# Residue replacements in a nanobody directed at an archaeal radical SAM domain protein

The starting design was a 116-residue nanobody modelled against an archaeal radical SAM domain protein, with all three complementarity-determining regions (CDRs) at the interface. Every structure and binding outcome described here was computed rather than measured.

Target sequence: MNWAFKVIRVRCETALSRSGLPGLDYALNPYTGCAHACIYCYARMYTRNREVSENWGSIVLVKENIVDVLKREVSTHPRGTVGVGTVTDAYQPVEAVYRLTRRSLELLLKHGFHASIQTKNPLILRDIDILTRYRGLVDVGFTVTTLDSEVSRFIEPRAPPPGARVRALEKLSEEGIPVWVFYGPIIPGLNSDEATIEGIIELSRRLNATLYYDPLHVKKFMETPGHALYTYAGRIREEWRSVERKIREECRKLGVVCKPGFANG

Starting design: QVQLVESGGGLVQPRGSLRLSCAASGFVSDIIVMSWYRQAPGKEREMVSTIVVGYDLTNYSDSVKGRFTISRDNAKNTVYLHMNSLKPEDTAVYYCNAFGGDETPWGQGTQVTVSS

Predicted structure:
């Protein structure tokens, strides 16, 4: 059965917003909402449209004029690093149809901006032609929460399976595109076992990729008794130190650069 | 690798209908998008329709909107193009394409001929 969801076309006034995230000068988000419907997704907390945030995974807004707005901004804004898809996955399924991310990337890269892209979706490989053309101005990270398809189906029910993400990372790396791995959110009891930690760090070693990791940060929508993650909140407080110690030890053992993700700066 | 086999073409009268099929086999688990293209004599190959695997997301060229419908049978890994209200200008070889990270080579296609 196909996943049903609603697409709404909207207009935006800005394409590049200032970013507070470390290492990013701007954010570009062609879409609001995310069809991947990850049960842990924090982006819903930063989504002002209540219909989208309350129906996460079921509604996606498409900023139909974002490329036209971006054309003006690239000629007036200082060059810098752009986080592409900071509160949405810019390569989520709607991108296959609307191509706003591809068109935005072409424009950004042509004008000398650096694009930092984080995604769960191998659709980014469609755009490998422009990524390789501008190899010095891009970096690509994949979210790899687990290597276990069953765990992935539970926490990321509509996202591509872990194997597909790994294969996409390998292809990007083979083409000389700088890659990194985001291992997060880490949810003790689900994706924090030693085999998962070791496997993801070995992936990072094999790709010569920096690993970023982050625990699940419990949010109010998760503290509802019916939420799938409700029973895991207490385990984070009790187990995270041990999990993080194992990550750091394995990173040292294998010589992988590992950094905590997304600390509030 | 993914292998694609197109079928269902033929000769039809104007305003007639046809259903094209594209069966995918091999490593199909990574397919994200499947598309129909066509190439008329003396013309460049052009996109006709696209479907995103697993979602109710489709796209159509302006020349076929309202007349053609793309659909997919997920269990059979088969994509269909339901062509209605056919016109002589729809005469072309129709090709299927799939994307999942690797290039899918063009197959033989299936000929659709609408009599004038």
């Amino acid at each position: 059965m196909n996943w049903a969801f609603k697409v709404i076309r909207v207009r935006c006034e800005t394409a590049l917003s200032r970013s507070g995230l470390p290492g990013l000068d701007y954010a570009l988000n062609p879409y609001t909402g995310c069809a991947h419907a990850c049960i842990y997704c924090y982006a819903r907390m930063y989504t002002r449209n209540r219909e989208v945030s309350e129906n996460w995974g079921s509604i996606v807004l498409v900023k139909e004029n974002i490329v036209d707005v971006l054309k003006r901004e690239v000629s007036t804004h200082p060059r810098g690093t752009v986080g592409v898809g900071t509160v949405t996955d810019a390569y989520q399924p709607v991108e296959a149809v609307y191509r706003l991310t591809r068109r935005s990337l072409e424009l950004l890269l042509k004008h000398g901006f650096h694009a930092s892209i984080q995604t769960k979706n191998p659709l980014i490989l469609r755009d490998i032609d422009i990524l390789t053309r501008y190899r010095g101005l891009v970096d690509v990270g994949f979210t790899v929460t687990t290597l276990d398809s069953e765990v992935s189906r539970f926490i990321e029910p509509r996202a591509p399976p872990p194997g597909a993400r790994v294969r996409a990372l390998e292809k990007l790396s083979e083409e000389g595109i700088p890659v990194w791995v985001f291992y997060g959110p880490i949810i003790p009891g689900l994706n924090s076992d030693e085999a998962t930690i070791e496997g993801i760090i070995e992936l990072s070693r094999r790709l010569n990729a920096t690993l970023y990791y982050d625990p699940l940060h419990v949010k109010k929508f998760m503290e509802t008794p019916g939420h799938a993650l409700y029973t895991y909140a207490g385990r984070i407080r009790e187990e995270w130190r041990s999990v993080e110690r194992k990550i750091r030890e394995e990173c040292r053992k294998l010589g992988v650069v590992c950094k905590p993700g997304f600390a509030n700066g | 690798q993914v292998q694609l086999v197109e079928s269902g073409g033929g000769l039809v009268q104007p305003r007639g209908s046809l259903r094209l099929s594209c069966a995918a086999s091999g490593f199909v688990s990574d397919i994200i998008v499947m598309s129909w293209y066509r190439q008329a004599p003396g013309k460049e190959r052009e996109m006709v329709s696209t479907i995103v695997v697993g979602y109710d997301l489709t796209n159509y060229s302006d020349s076929v909107k309202g007349r053609f419908t793309i659909s997919r049978d997920n269990a059979k890994n088969t994509v269909y193009l339901h062509m209605n209200s056919l016109k002589p200008e729809d005469t072309a070889v129709y090709y299927c394409n799939a994307f999942g990270g690797d290039e899918t080579p063009w197959g033989q296609g299936t000929q659709v001929t609408v009599s004038s």

Numbering is sequential along each chain and follows no antibody scheme. In the binder's CDR2, G54, Y55, D56, L57 and N59 covered a target patch comprising N2, W3, F5, P93, V94, V97 and R158, while framework N74 hydrogen-bonded to target N2. On a second patch, CDR1 residues F27, D30 and I32 and CDR3 residue F99 met the target's helical residues P122, L123, L125, R126 and R167.

## V28T + Y55F

Binder V28 in CDR1 had no persistent target contact. Y55 in CDR2 rested against target W3, F5 and P93 and hydrogen-bonded to N2 and the R158 backbone. With both replacements, the predicted complex appeared more stable than the starting one, and the pair was kept.

F55 lost the hydrogen bonds but retained the packing and extended it to target A35 and R158. This largely nonpolar site may suit a ring without a hydroxyl, although a contribution from T28, still off the interface, could not be excluded.

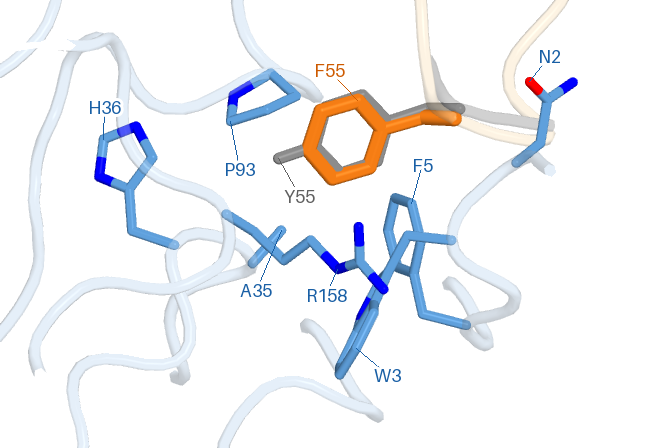
Y55F among target W3, F5, A35, P93 and R158, with the old side chain gray, the new one orange and target residues blue. Throughout, dashed lines are the polar contacts of just the one model drawn; the text follows the consensus of the predictions, so the two can differ.

## F99Y

This replacement added a hydroxyl to CDR3 residue F99, which lay against target L123, L125 and R126. Predicted binding was greatly impaired relative to the best design so far, and F99 stayed.

The binder adopted a different pose, in which Y99 touched only target L123. A polar group was probably costly to bury beside the leucines.

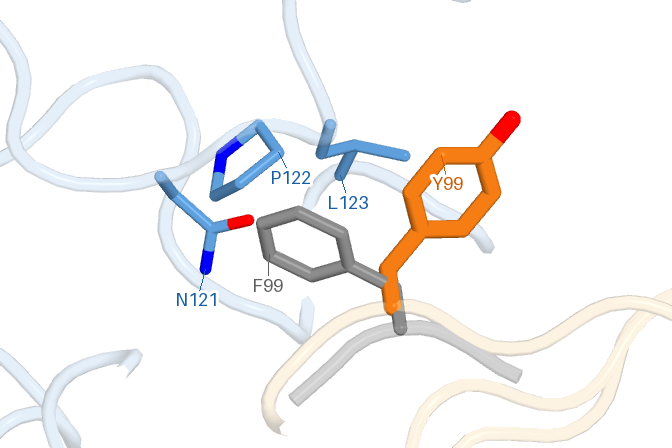
F99Y near target N121, P122 and L123, with the earlier binder superimposed on the variant's pose.

## D30Y + G54A

Binder D30 formed a salt bridge with target R167, and G54 shared a backbone hydrogen bond with target W3. When both were replaced, predicted recognition deteriorated, and neither change was kept.

Y30 lay against target P122, P160, P161 and A164, while A54 only grazed W3. Binder F27, D56 and L57 also lost their respective contacts with target R167, W3 and P93. The new packing apparently did not repay the lost charge pairing and backbone bonds.

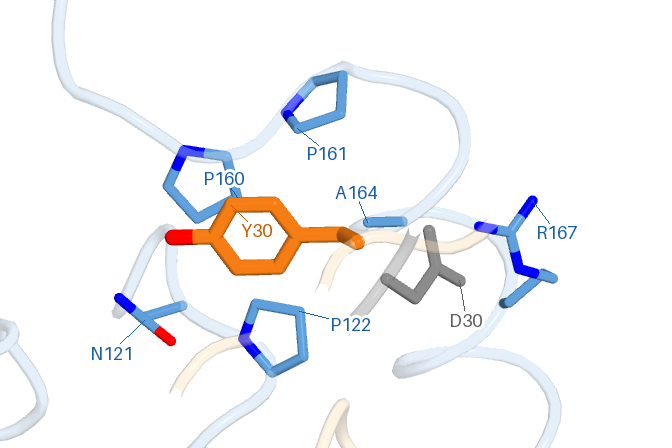
D30Y beside target P122, P160, P161, A164 and R167.

## L57W + F99Y

L57 in CDR2 contacted target F5, P93 and V94, and binder F99 covered target L123, L125 and R126. Carrying both replacements, the modelled complex appeared far less stable than the best design so far, and the variant was dropped.

W57 reached target V7, V97 and Y98 but left P93, and Y99 lost L125. Because F99Y had been strongly unfavorable alone, it may account for the decline, leaving the effect of tryptophan unresolved.

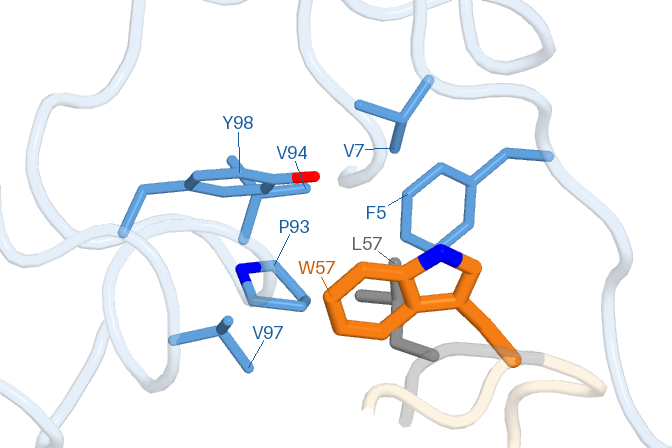
L57W among target F5, V7, P93, V94, V97 and Y98.

## F27Y + I32P

Both replacements fell in CDR1, where F27 leaned on target R167 and I32 on target P122 and L123. A large impairment of predicted binding followed, and the pair was discarded.

Neither new residue held a target contact. The binder shifted, losing its D30 salt bridge and its G54 and F55 contacts with target W3. Proline restricts the backbone and may have reshaped the loop, but it was not tested alone.

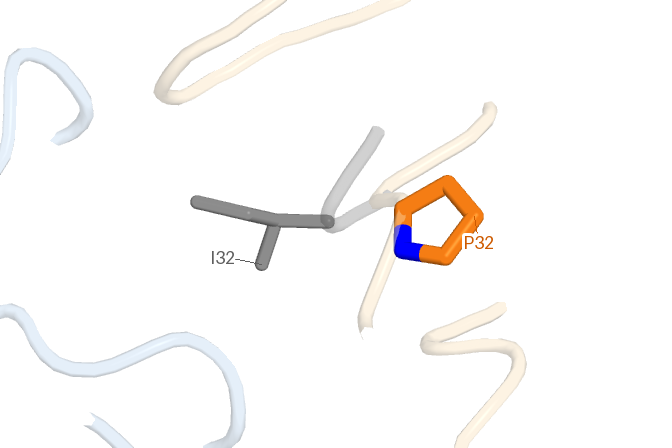
I32P, with the earlier binder superimposed on the variant's pose.

## F55I

Binder F55 sat among target W3, F5, A35, P93 and R158. With isoleucine in its place, computed recognition deteriorated sharply, so phenylalanine was retained.

The variant could not be placed reliably on the target. A smaller, branched side chain probably could not fill the space occupied by the flat ring.

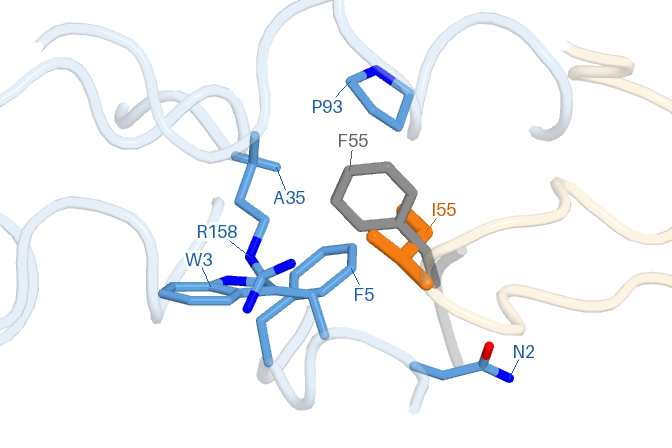
F55I near target W3, F5, A35, P93 and R158, with the variant superimposed on the earlier pose.

## G101I + E103G

In CDR3, G101 only brushed target L125, and E103 had no lasting contact. With these replacements, the predicted complex appeared more stable than the best design so far, and both were carried forward.

I101 nestled against target P122, L125, A164, R167 and K171, while G103 remained uninvolved. Binder F27 lost target R167, and F55 lost A35. Filling the space between helical residues with a nonpolar side chain was the likeliest benefit, though the two replacements were not separated.

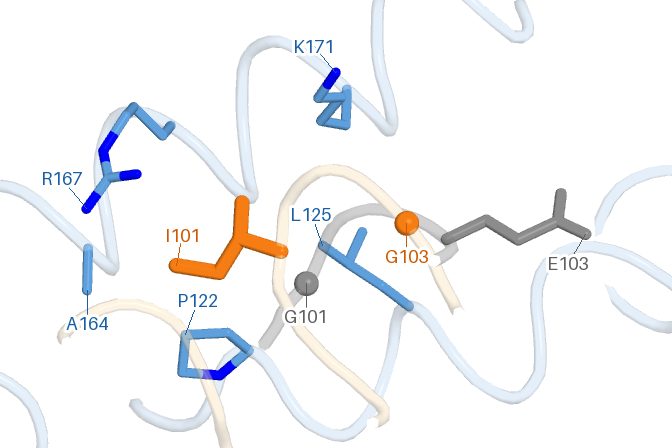
G101I + E103G with target P122, L125, A164, R167 and K171.

## F55M + N59Y

Binder F55 now touched target W3, F5, P93 and R158, and N59, also in CDR2, touched V97. Replacing both severely impaired predicted binding, and the variant was set aside.

M55 kept only target P93 and R158, Y59 still met V97, and binder G54 lost its bond to W3. The loss of aromatic packing against W3 and F5 was a plausible cause, consistent with F55I.

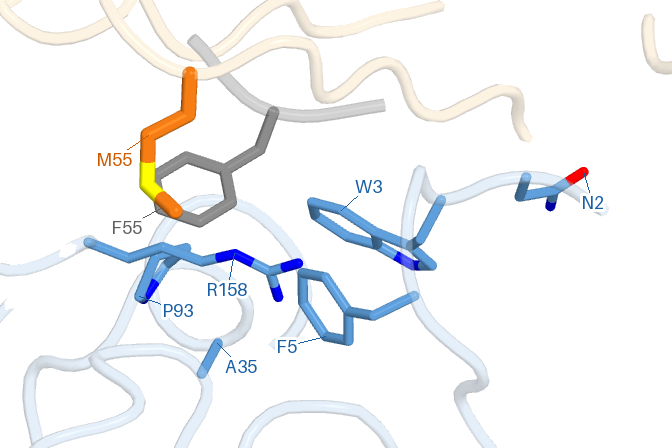
F55M with target W3, F5, A35, P93 and R158.

## V52F + I101L

V52 in CDR2 lightly touched target P93, A96 and V97, while binder I101 occupied the site around target L125 and A164. Once both were replaced, predicted recognition fell far below that of the best design so far, which stood unchanged.

No dependable pose emerged, so contacts could not explain the result. Crowding by phenylalanine or a poorer fit of leucine's branching were both possible.

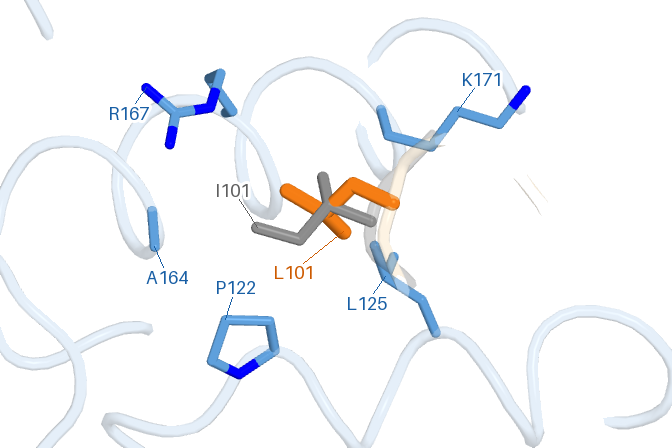
I101L with target P122, L125, A164, R167 and K171.

## G54Q + D56Y

Binder G54 and D56 each shared a backbone hydrogen bond with target W3. The modelled complex carrying these replacements appeared much less stable, and they were not kept.

Q54 merely skimmed target N2, W3 and R158, and Y56 held no contact. Glycine allows backbone shapes that other residues disfavor, which may be needed for this pairing with W3.

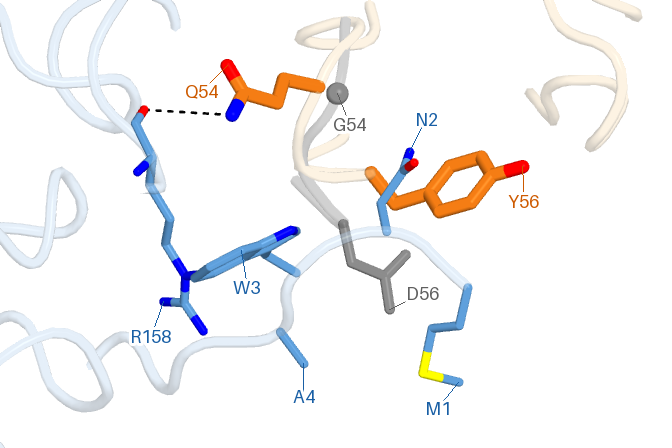
G54Q + D56Y beside target M1, N2, W3, A4 and R158.

## G54D + N59F

This variant changed binder G54, bonded to target W3, and N59, resting on target V97. The predicted consequence was a large impairment of binding, and both original residues stayed.

F59 still touched V97, but D54 was disengaged, and binder F55 and D56 lost W3. Every replacement of G54 thus coincided with a loosened hold on W3, implicating the loss of glycine without isolating it.

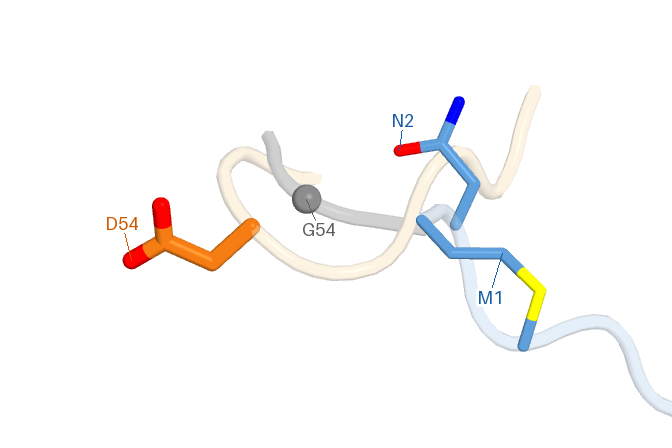
G54D near target M1 and N2.

## F99T + D102W

In CDR3, F99 contacted target L123, L125 and R126, and D102 formed a salt bridge with target K171. With both replaced, computed recognition deteriorated, and the pair was dropped.

T99 retained only R126, W102 found no steady partner, and binder I101 lost target A164. Reduced nonpolar coverage and the missing charge pair may both have contributed.

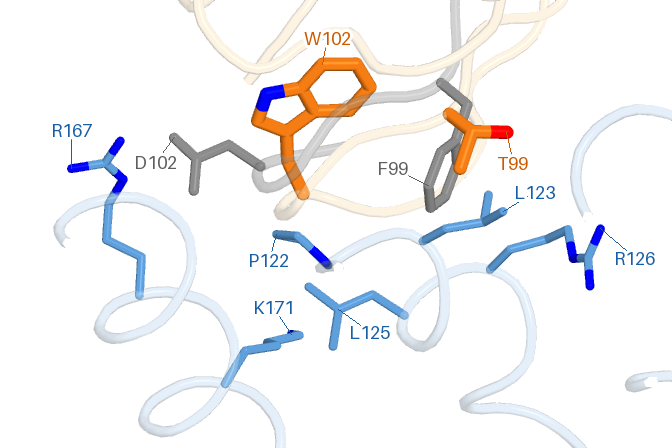
F99T + D102W with target L123, L125, R126 and K171.

## L57P + D102Y

Binder L57 lay across target F5, P93, V94 and V97, while D102 paired with target K171. Bearing these replacements, the predicted complex appeared far less stable than the best design so far, and neither was adopted.

The binder's placement was too uncertain to assign contacts. Proline may have distorted CDR2, and neutral tyrosine could not have preserved the salt bridge.

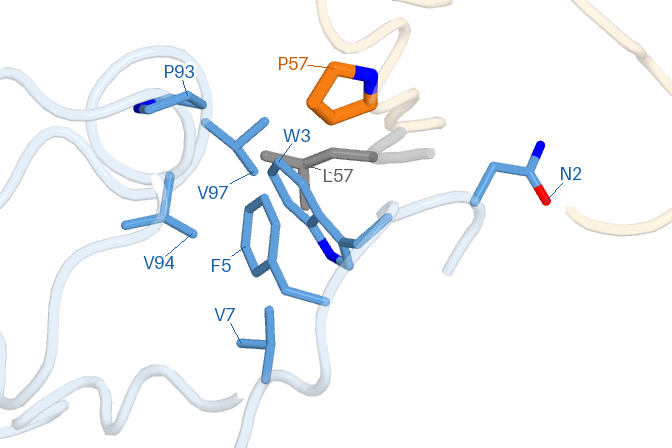
L57P near target F5, P93, V94 and V97.

## D56V

Valine replaced binder D56, whose backbone was hydrogen-bonded to that of target W3. Predicted binding was enhanced, and the variant became the best design so far.

V56 preserved the bond and added packing against target N2, W3 and A4. Valine favors an extended backbone, so it probably supported the pairing while supplying nonpolar surface in place of a charge.

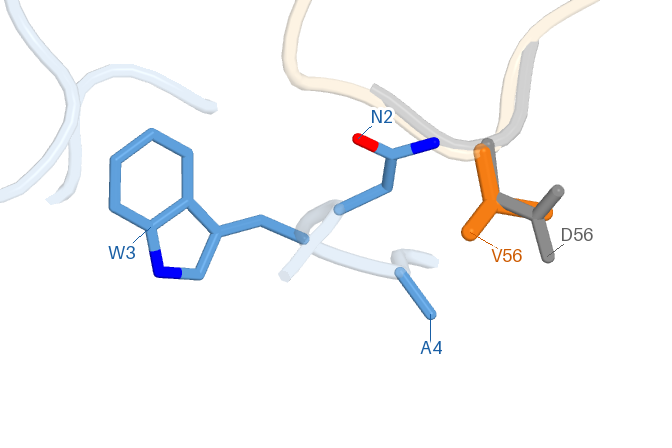
D56V alongside target N2, W3 and A4.

## V52L + F55Y

At this stage binder V52 rested on target P93, and F55 touched target W3, F5, A35, P93 and R158. When both were replaced, predicted recognition deteriorated greatly, and the variant was rejected.

No trustworthy arrangement was obtained. Tyrosine at position 55 had been compatible with the starting pose, so the larger leucine may have added crowding near P93.

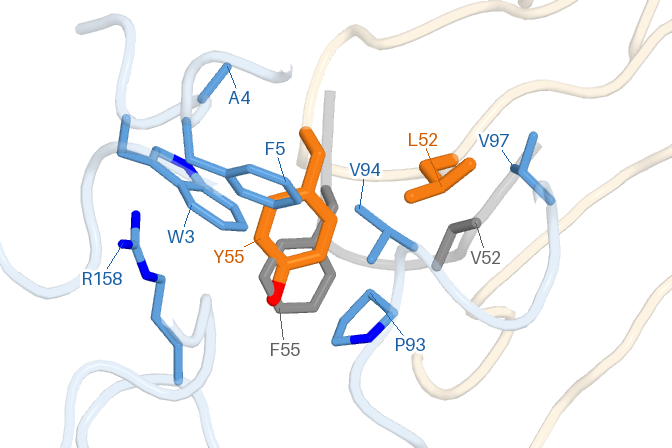
V52L + F55Y with target W3, F5, P93, V97 and R158.

## V52L + F55I

Binder V52, against target P93, again became leucine, while F55, beside target W3 and F5, became isoleucine. The modelled complex appeared far less stable than the best design so far, and the pair was not kept.

The pose was again unresolved. F55I alone had behaved similarly, so this variant showed only that leucine did not rescue it.

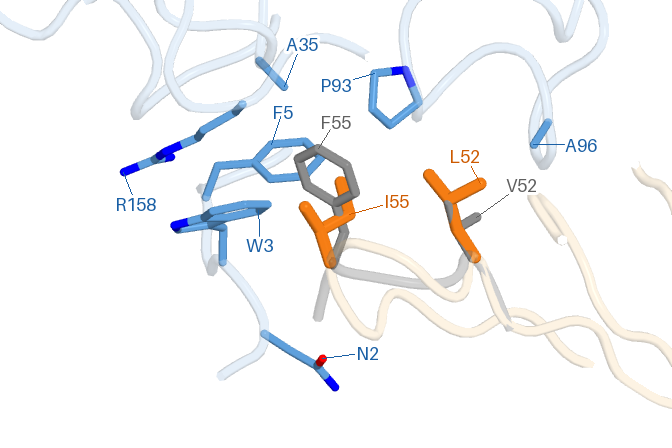
V52L + F55I near target W3, F5, P93, A96 and R158, with the variant superimposed on the earlier pose.

## Final design

The best design overall carried V28T + Y55F + D56V + G101I + E103G. Its predicted binding was far better than that of the starting design, and its interface was modelled with confidence.

Final sequence: QVQLVESGGGLVQPRGSLRLSCAASGFTSDIIVMSWYRQAPGKEREMVSTIVVGFVLTNYSDSVKGRFTISRDNAKNTVYLHMNSLKPEDTAVYYCNAFGIDGTPWGQGTQVTVSS

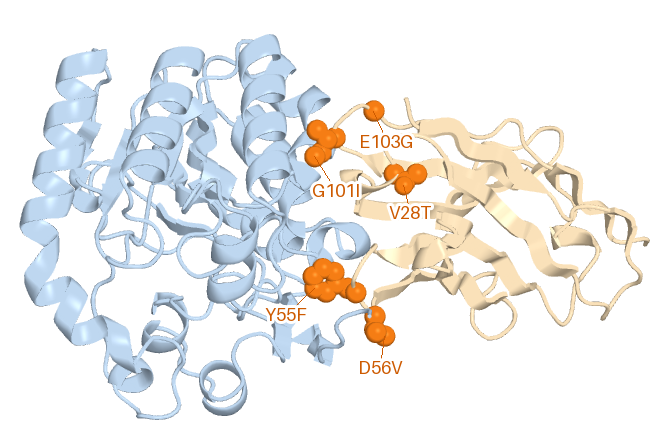
The final complex, with the target pale blue, the binder pale orange and side chains that differ from the start as orange spheres.

## What the target wanted from a binder

On the patch around target W3, F5 and P93, the predictions favored a CDR2 that combined backbone pairing with nonpolar packing. This meant glycine at binder position 54, phenylalanine at 55 and valine at 56, supported by a compact V52, an aliphatic L57 and N59 against target V97.

On the helical patch around target P122, L123 and L125, they favored hydrophobic side chains at binder I32, F99 and I101, flanked by acidic D30 and D102 opposite target R167 and K171.

The predictions argued most directly against isoleucine at binder position 55 and tyrosine at 99. Evidence from paired replacements, and therefore less certain, also weighed against any side chain at 54, extra bulk at 52, proline at 32 or 57, and trading either salt bridge for an aromatic ring.